# Side-chain replacements in a minibinder against a cotton 26S protease regulatory subunit

The starting design is a helical minibinder of 93 residues that rests its first, second and fourth helices against 26S protease regulatory subunit 8 homolog B-like, from Gossypium. The target sequence may represent a single domain of that protein. All structures and binding outcomes described here come from a model, and none has been measured.

Target sequence: MQSRFDILKIHSRRMNLMRGIDLKKIAEKMNGASGAELKAVCTESGMFALRERRVHVTQEDFEMAVAKVMKKESEKNMSLRKLWK

Starting design: SDDELIDRFIPGQVGPDEPPEALRELAEIILDYVEDFRADPAAKDLGDRAFAIYREIRDNRGLSFDEVREKMKEVLLLIVDAWDAVDAARAAQ

Computed backbone of the complex, before any changes:
Amino acid sequence: MQSRFDILKIHSRRMNLMRGIDLKKIAEKMNGASGAELKAVCTESGMFALRERRVHVTQEDFEMAVAKVMKKESEKNMSLRKLWK
Amino acid sequence: SDDELIDRFIPGQVGPDEPPEALRELAEIILDYVEDFRADPAAKDLGDRAFAIYREIRDNRGLSFDEVREKMKEVLLLIVDAWDAVDAARAAQ
Repeated sequence: MQSRFDILKIHSRRMNLMRGIDLKKIAEKMNGASGAELKAVCTESGMFALRERRVHVTQEDFEMAVAKVMKKESEKNMSLRKLWK
Repeated sequence: SDDELIDRFIPGQVGPDEPPEALRELAEIILDYVEDFRADPAAKDLGDRAFAIYREIRDNRGLSFDEVREKMKEVLLLIVDAWDAVDAARAAQ
């Protein structure tokens, strides 16, 4: 939890975040996530804002990014299993 | 403008000697978007163009931070256009 929160803070430092973003809540949703997944969430949240032509990244952007990143890792693992066969 | 938004999105160089590793990591995350567009008839041409630029970033390890950054801006502009193309195609249904 604390480590994941610190990693999110590091990767979001260069971003234009909306005031009141709760990165601790985001870290709680990413239990067991790697550093790479935590960085990917920051990037994906920025992509959601960019699509809507917004300068600031919102809490909802981060929440959608968590869902996308965690889903993508599950699908990636299944694809690797198929290639194994 | 889209160019200005994209410029703010892409990480800037922290110091004069920073290697472009953060930009290459960004390119790998963006590749999934590019591949999705290449599979969509409404965006395939834009996706193919973005993929060609991604390959230049991936394959040329001698590019400077600024050179990779400019190529990443080009890719992101194509992605924005691809989003618009897909949206326009679906609105026409």

The binder lies across the target helix that carries T43, G46, M47 and L50, covering these residues with hydrophobic and aromatic side chains. Around this patch, acidic binder residues pair with target R14, K39, R51, R53 and K72. Every replacement below is in the binder, and each variant is built from and compared with the best design so far, initially the starting design.

## L5R+I79V

Binder L5, in the first helix, lies against target R53 and V55, while I79, in the fourth, only grazes target M47. Predicted binding is essentially unchanged, and the starting design is retained. R5 still touches target R53, bringing like charges together, but leaves V55; V79 remains marginal. Binder P11 and E18 also lose their contacts with target R14, suggesting some tolerance at the rim.

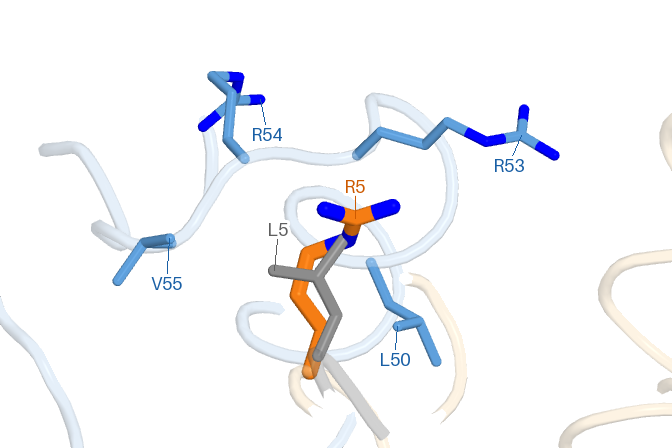
L5R beside target L50, R53, R54 and V55, with the old side chain in gray, the new one in orange and target residues in blue. Throughout, dashed lines are the polar contacts of just the one model drawn; the text follows the consensus of the predictions, so the two can differ.

## D2E+W83E

Binder D2 forms a salt bridge with target R53, and W83, in the fourth helix, covers target M47, L50 and R51. This variant is expected to be a much weaker binder, and it has no reliable modelled pose. D2E preserves the charge, so the likelier cause is the exchange of a broad aromatic ring for a carboxylate beside hydrophobic residues.

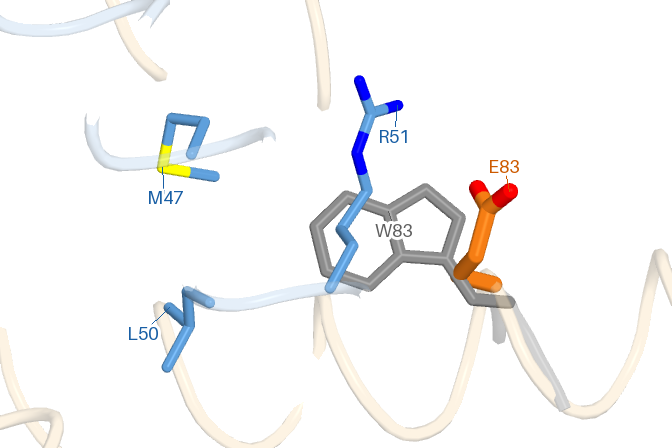
W83E with target M47, L50 and R51.

## Y33L+W83Q

From the second helix, binder Y33 hydrogen bonds to target E44 and K68 and leans on E44 and M47; binder W83 also touches that methionine. Replacing both is predicted to be strongly deleterious. No dependable complex emerges. Leucine cannot make the hydroxyl's hydrogen bonds and glutamine offers little nonpolar surface, so either change could be responsible.

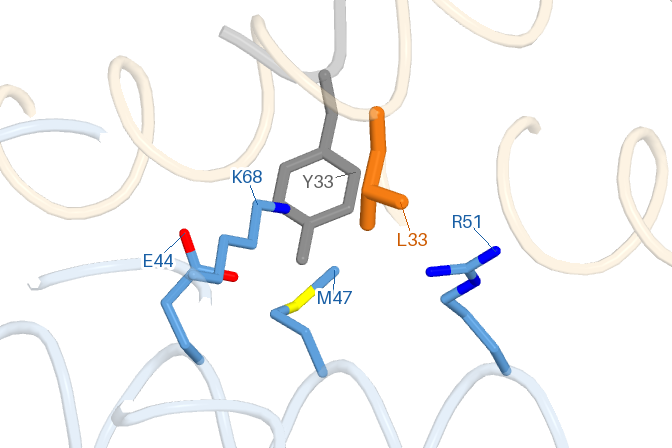
Y33L among target E44, M47, R51 and K68.

## I6A+Y33I

Binder I6 touches target L50 from the first helix, and Y33 spans target E44, M47 and K68. Predicted binding is greatly reduced, leaving the binder's placement uncertain. Both new side chains are nonpolar but smaller, which suggests that hydrophobic character alone is insufficient when reach and hydrogen bonding are lost.

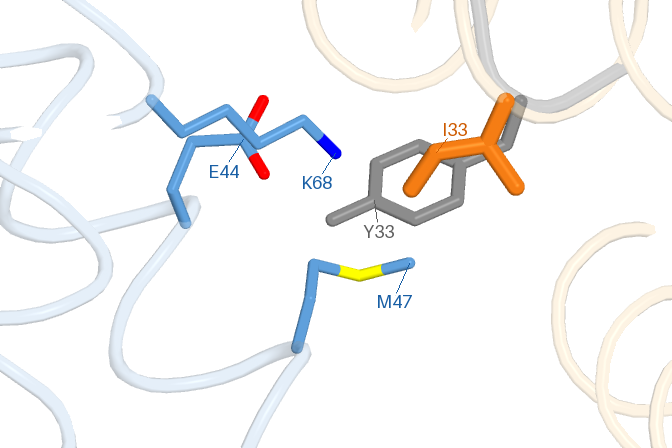
Y33I shown with target E44, M47 and K68.

## P11S+L76V

Binder P11 sits against target R14, and L76, in the fourth helix, meets target M47. The pair is expected to hurt considerably, and the model finds no convincing arrangement. Valine may fall short of the methionine and is less favorable in a helix, while removing proline may loosen the local backbone. These effects cannot be separated here.

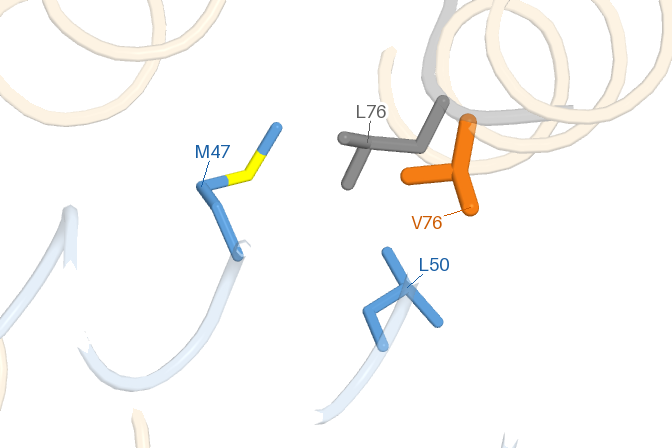
L76V next to target M47 and L50.

## D32W+L76W

Tryptophan replaces both binder D32, the salt-bridge partner of target K72, and L76, which adjoins target M47. The variant is predicted to bind far more weakly. Its contacts cannot be assigned with confidence, but a bulky ring at position 76 could crowd the interface, and position 32 gives up its complementary charge.

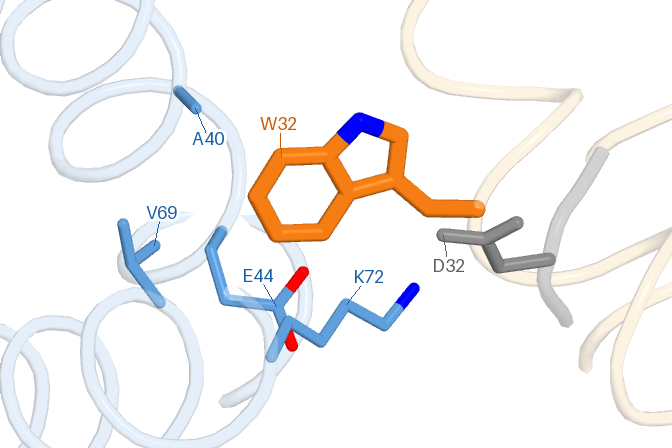
D32W with target A40, E44, V69 and K72.

## P11N+D84G

Binder P11 contacts the target loop at R14, while D84, in the fourth helix, pairs with target R53. Predicted binding is sharply reduced, with no trustworthy pose. Losing a proline and placing glycine in a helix both add backbone freedom, so a less well organized binder is a plausible explanation.

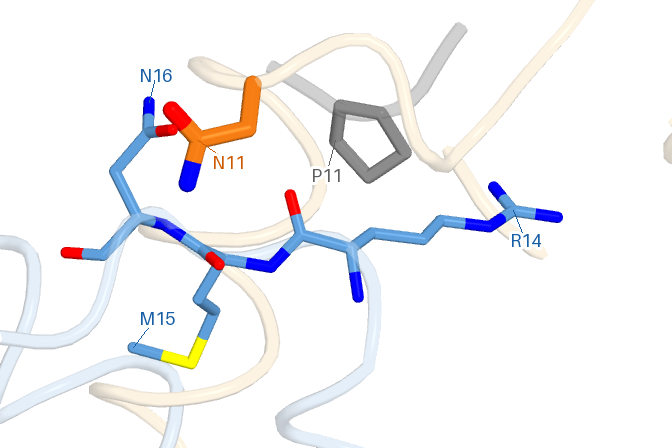
P11N beside target R14, M15 and N16.

## L76E+D84L

These replacements alter binder L76, against target M47, and D84, opposite target R53. Together they are predicted to be highly deleterious, and the bound geometry is unresolved. Burying glutamate against methionine would carry a desolvation cost, which may matter more than the missing salt bridge.

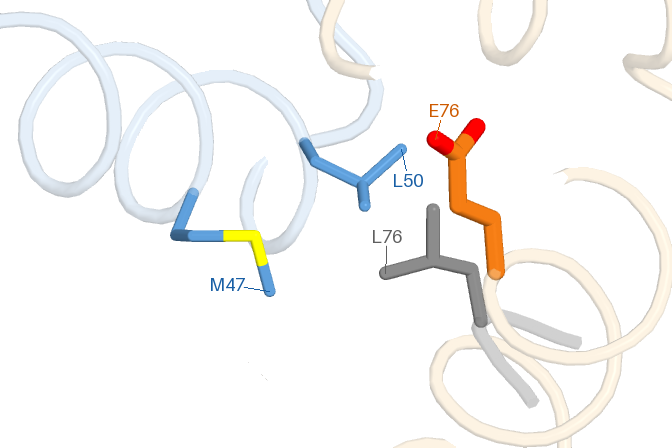
L76E near target M47 and L50.

## I29Y+W83I

Binder I29, in the second helix, rests on target T43, and W83 extends over target M47, L50 and R51. The combination is predicted to be neutral, so the starting design remains the best design so far. Y29 lies against target A40 and T43 and hydrogen bonds to E44, whereas I83 retains only target R51. Elsewhere, binder R8 reaches target V55 and binder Q13 engages target T43, as binder P11 and G12 release target R14. The gains may offset the smaller side chain at position 83.

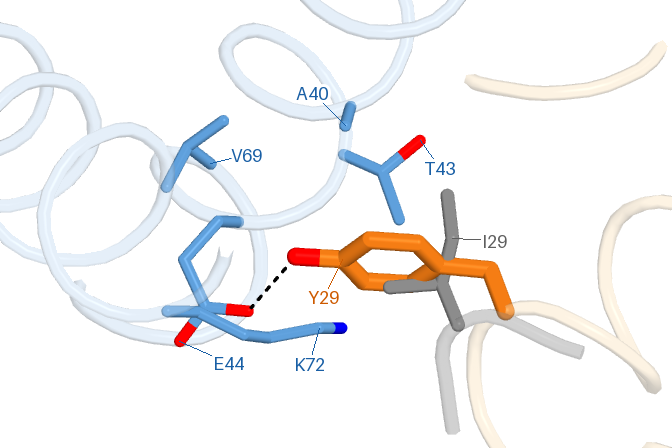
I29Y among target A40, T43, E44, V69 and K72.

## F9H+Y33F

Binder F9, in the first helix, covers target G46 and M47, and Y33 hydrogen bonds to target E44 and K68. A much weaker binder is expected, and no clear docking position is found. Both positions stay aromatic, so the cause may be histidine's polarity, the loss of the tyrosine hydroxyl, or both.

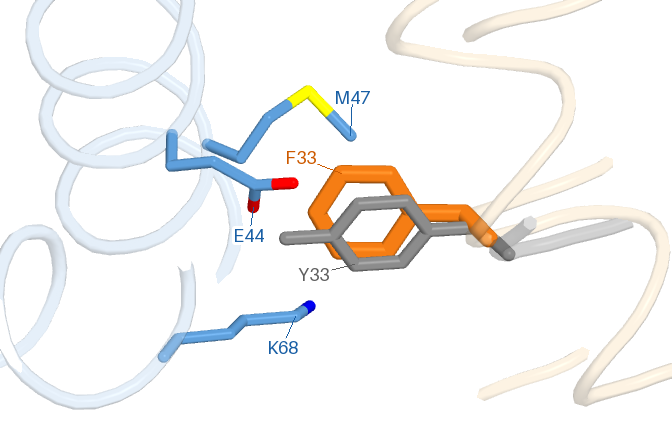
Y33F with target E44, M47 and K68.

## Y33W+W83I

Binder Y33 and W83, which share target M47, become tryptophan and isoleucine respectively. This is expected to hurt severely, and the interface cannot be modelled reliably. Because W83I is tolerated alongside I29Y, suspicion falls on Y33W, whose larger ring lacks the hydroxyl. However, any compensation from Y29 is also absent here.

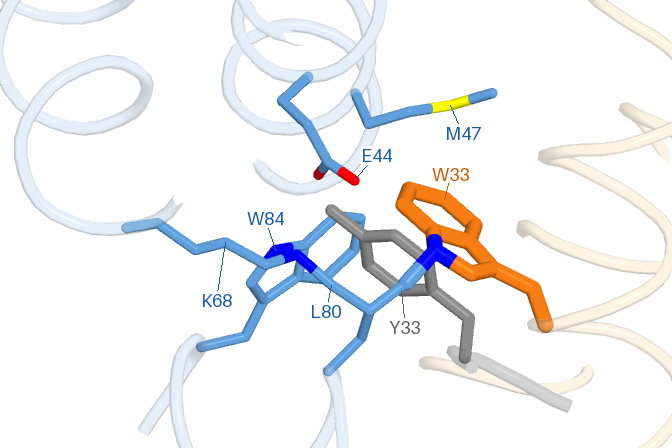
Y33W with target E44, M47, K68, L80 and W84.

## F9E+V80R

Binder F9 lies over target G46 and M47, and V80, in the fourth helix, touches target L50. Predicted binding is reduced by a wide margin, without a credible pose. Each replacement brings a charge to a nonpolar contact, where shedding water is probably poorly repaid.

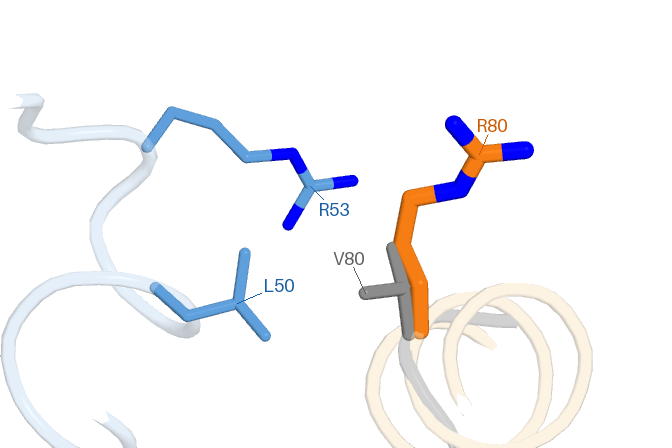
V80R beside target L50 and R53.

## R8I+K73R

Binder R8, in the first helix, only brushes target N16 and V55, and K73, in the fourth, has no persistent target partner. Predicted binding is improved, and this variant becomes the best design so far.

The pose shifts, with I8 nestling among target G46, A49, L50, R54 and V55 and making a backbone-to-backbone hydrogen bond with N16. Binder L5 and L76 gain target L50, and binder V80 gains target R53. Contacts from binder L5, I6 and G12 to target V55, L50 and R14, respectively, disappear. Isoleucine probably suits this largely nonpolar site better than arginine does, although a contribution from K73R cannot be excluded.

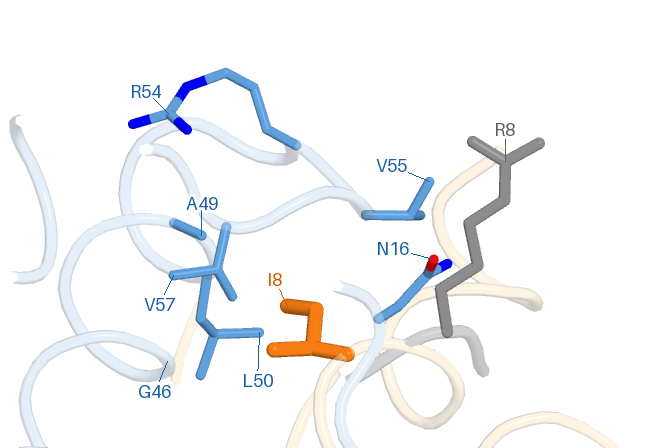
R8I among target N16, G46, A49, L50, R54 and V55.

## I8R+F9G

Binder I8, seated near target L50 and V55, returns to arginine, and F9 loses the ring that covers target G46. The variant is predicted to bind much more weakly and has no well-defined placement. Since the starting design docks with R8, F9G is the likelier source of disruption: glycine removes the packing surface and may destabilize the helix.

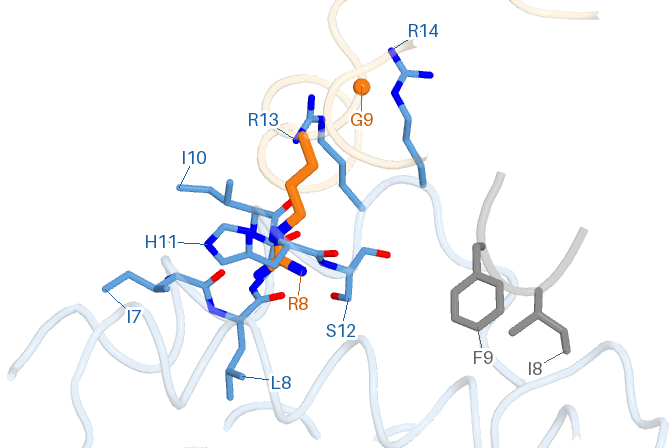
Binder replacements I8R+F9G, drawn with target residues I7 through R14.

## V14E+E18Y

In the loop after the binder's first helix, V14 touches target R14, and E18 forms salt bridges with target R13 and R14. Predicted binding is about the same, and neither replacement is kept. Binder E14 makes no lasting contact, while Y18 lies against target R14. Binder D17 now pairs with target R13 and forms a backbone hydrogen bond with R14, perhaps substituting for the lost interactions.

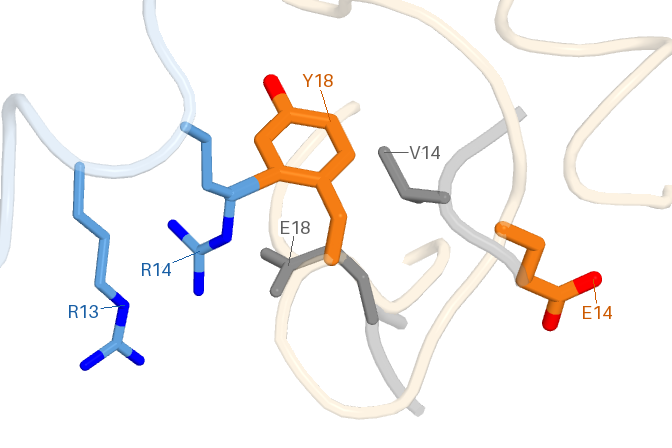
V14E+E18Y beside target R13 and R14.

## I8E+W83Y

Binder I8 occupies the site around target A49, L50 and V55, and W83 spans target M47, L50 and R51. These replacements are predicted to be markedly deleterious. E8 touches only target N16, and Y83 only target R51; binder L76 also leaves target L50. New contacts with target R14, M15 and V55 appear insufficient to make up for uncovering the hydrophobic patch.

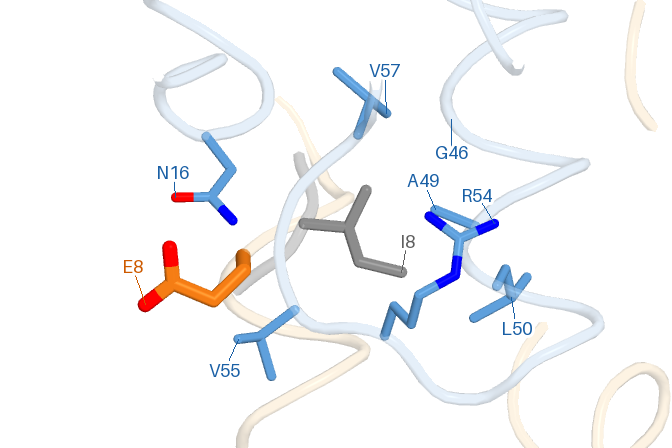
I8E with target N16, G46, A49, L50, R54 and V55.

## P41E+D84A

Binder P41 lies in a loop without a regular target contact, whereas D84 pairs with target R53. The change is predicted to be neutral and is not carried forward. Neither new residue engages the target, so this salt bridge appears dispensable. The earlier losses involving D84G and D84L may therefore reflect their accompanying replacements, or the particular side chains introduced.

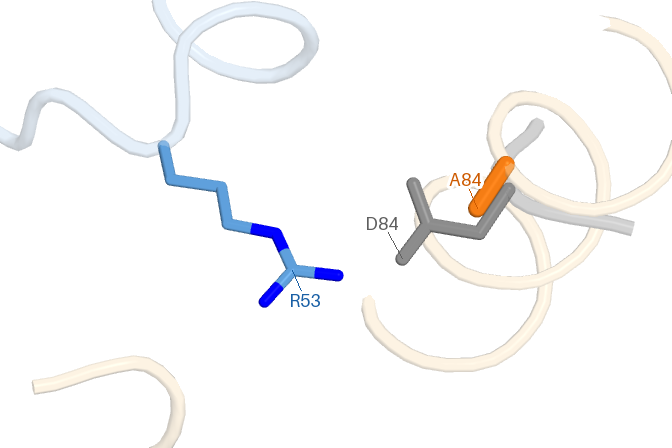
D84A opposite target R53.

## F65H+L77R

Binder F65 and L77 both belong to the fourth helix, and neither contacts the target consistently. The variant is expected to be a much stronger binder and becomes the best design so far.

H65 and R77 likewise have no stable target partners. Binder Q13 now touches and hydrogen bonds to target T43, and binder L5 moves from target L50 to V55. Binder I8 loses its hydrogen bond with target N16 and its contact with G46. These exchanges do not readily explain so large a gain. An indirect effect on the binder's helix packing is possible, but neither replacement can be credited alone.

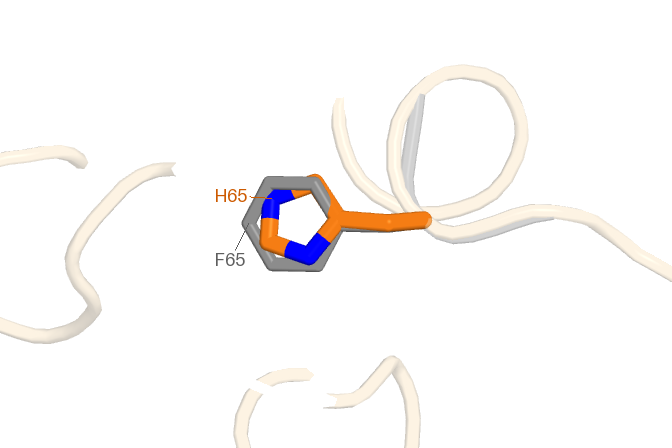
F65H, with no target residue near enough to be drawn.

## G15Y+W83E

Binder G15, in a loop, makes only glancing contact with target R14, while W83 covers target M47, L50 and R51. Predicted binding is greatly reduced, and both replacements are discarded. In a shifted pose, Y15 rests on target R14, and E83 forms a salt bridge with target R51 but leaves M47 and L50. The contact changes seen with F65H+L77R also reverse. The new charge pair seems a poor substitute for tryptophan's nonpolar coverage, though G15Y may contribute.

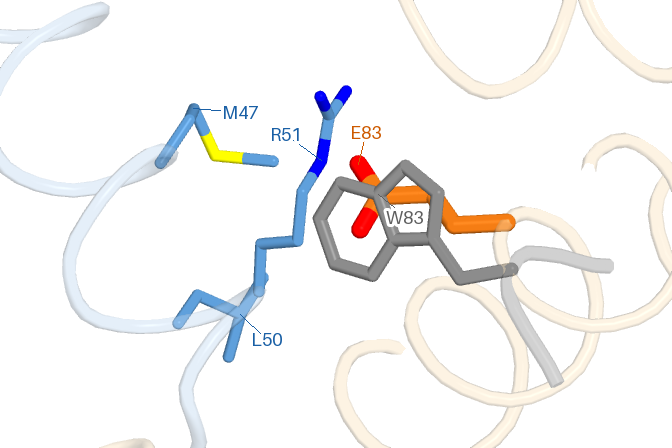
W83E alongside target M47, L50 and R51.

## R8I+F65H+K73R+L77R and the preferences of the target

The best design overall combines R8I+K73R with F65H+L77R. It is predicted to bind far more tightly than the starting design, with a confidently modelled interface.

Final design: SDDELIDIFIPGQVGPDEPPEALRELAEIILDYVEDFRADPAAKDLGDRAFAIYREIRDNRGLSHDEVREKMREVLRLIVDAWDAVDAARAAQ

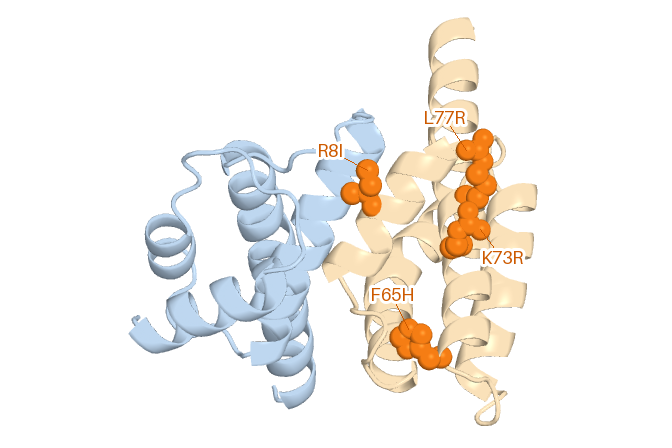
The whole final complex, with the target in pale blue, the binder in pale orange and the side chains that differ from the start as orange spheres.

The predictions favor a binder that covers target G46, M47, L50 and V55 with well-fitted nonpolar side chains: isoleucine at binder position 8, phenylalanine at 9, leucine at 76, valine at 80 and tryptophan at 83. Isoleucine at 83 is tolerated in the company of I29Y. At position 33 they favor tyrosine, which combines packing against target M47 with hydrogen bonds to E44 and K68. They also favor retaining binder H65 and R77 together, for reasons the contacts leave open.

Around this center, binder Q13 and I29 meet target T43, and binder D2, E25, D32 and D87 pair with target R53, K39, K72 and R51, respectively. Binder positions 5, 14 and 18 appear more permissive, and the salt bridge from D84 can be given up.

The predictions disfavor charges at binder positions 8, 9, 76, 80 and 83, changes of size at 76, glycine in place of helical interface residues, and the loss of P11 or Y33. Because every variant carries paired replacements, these preferences for individual positions remain inferences.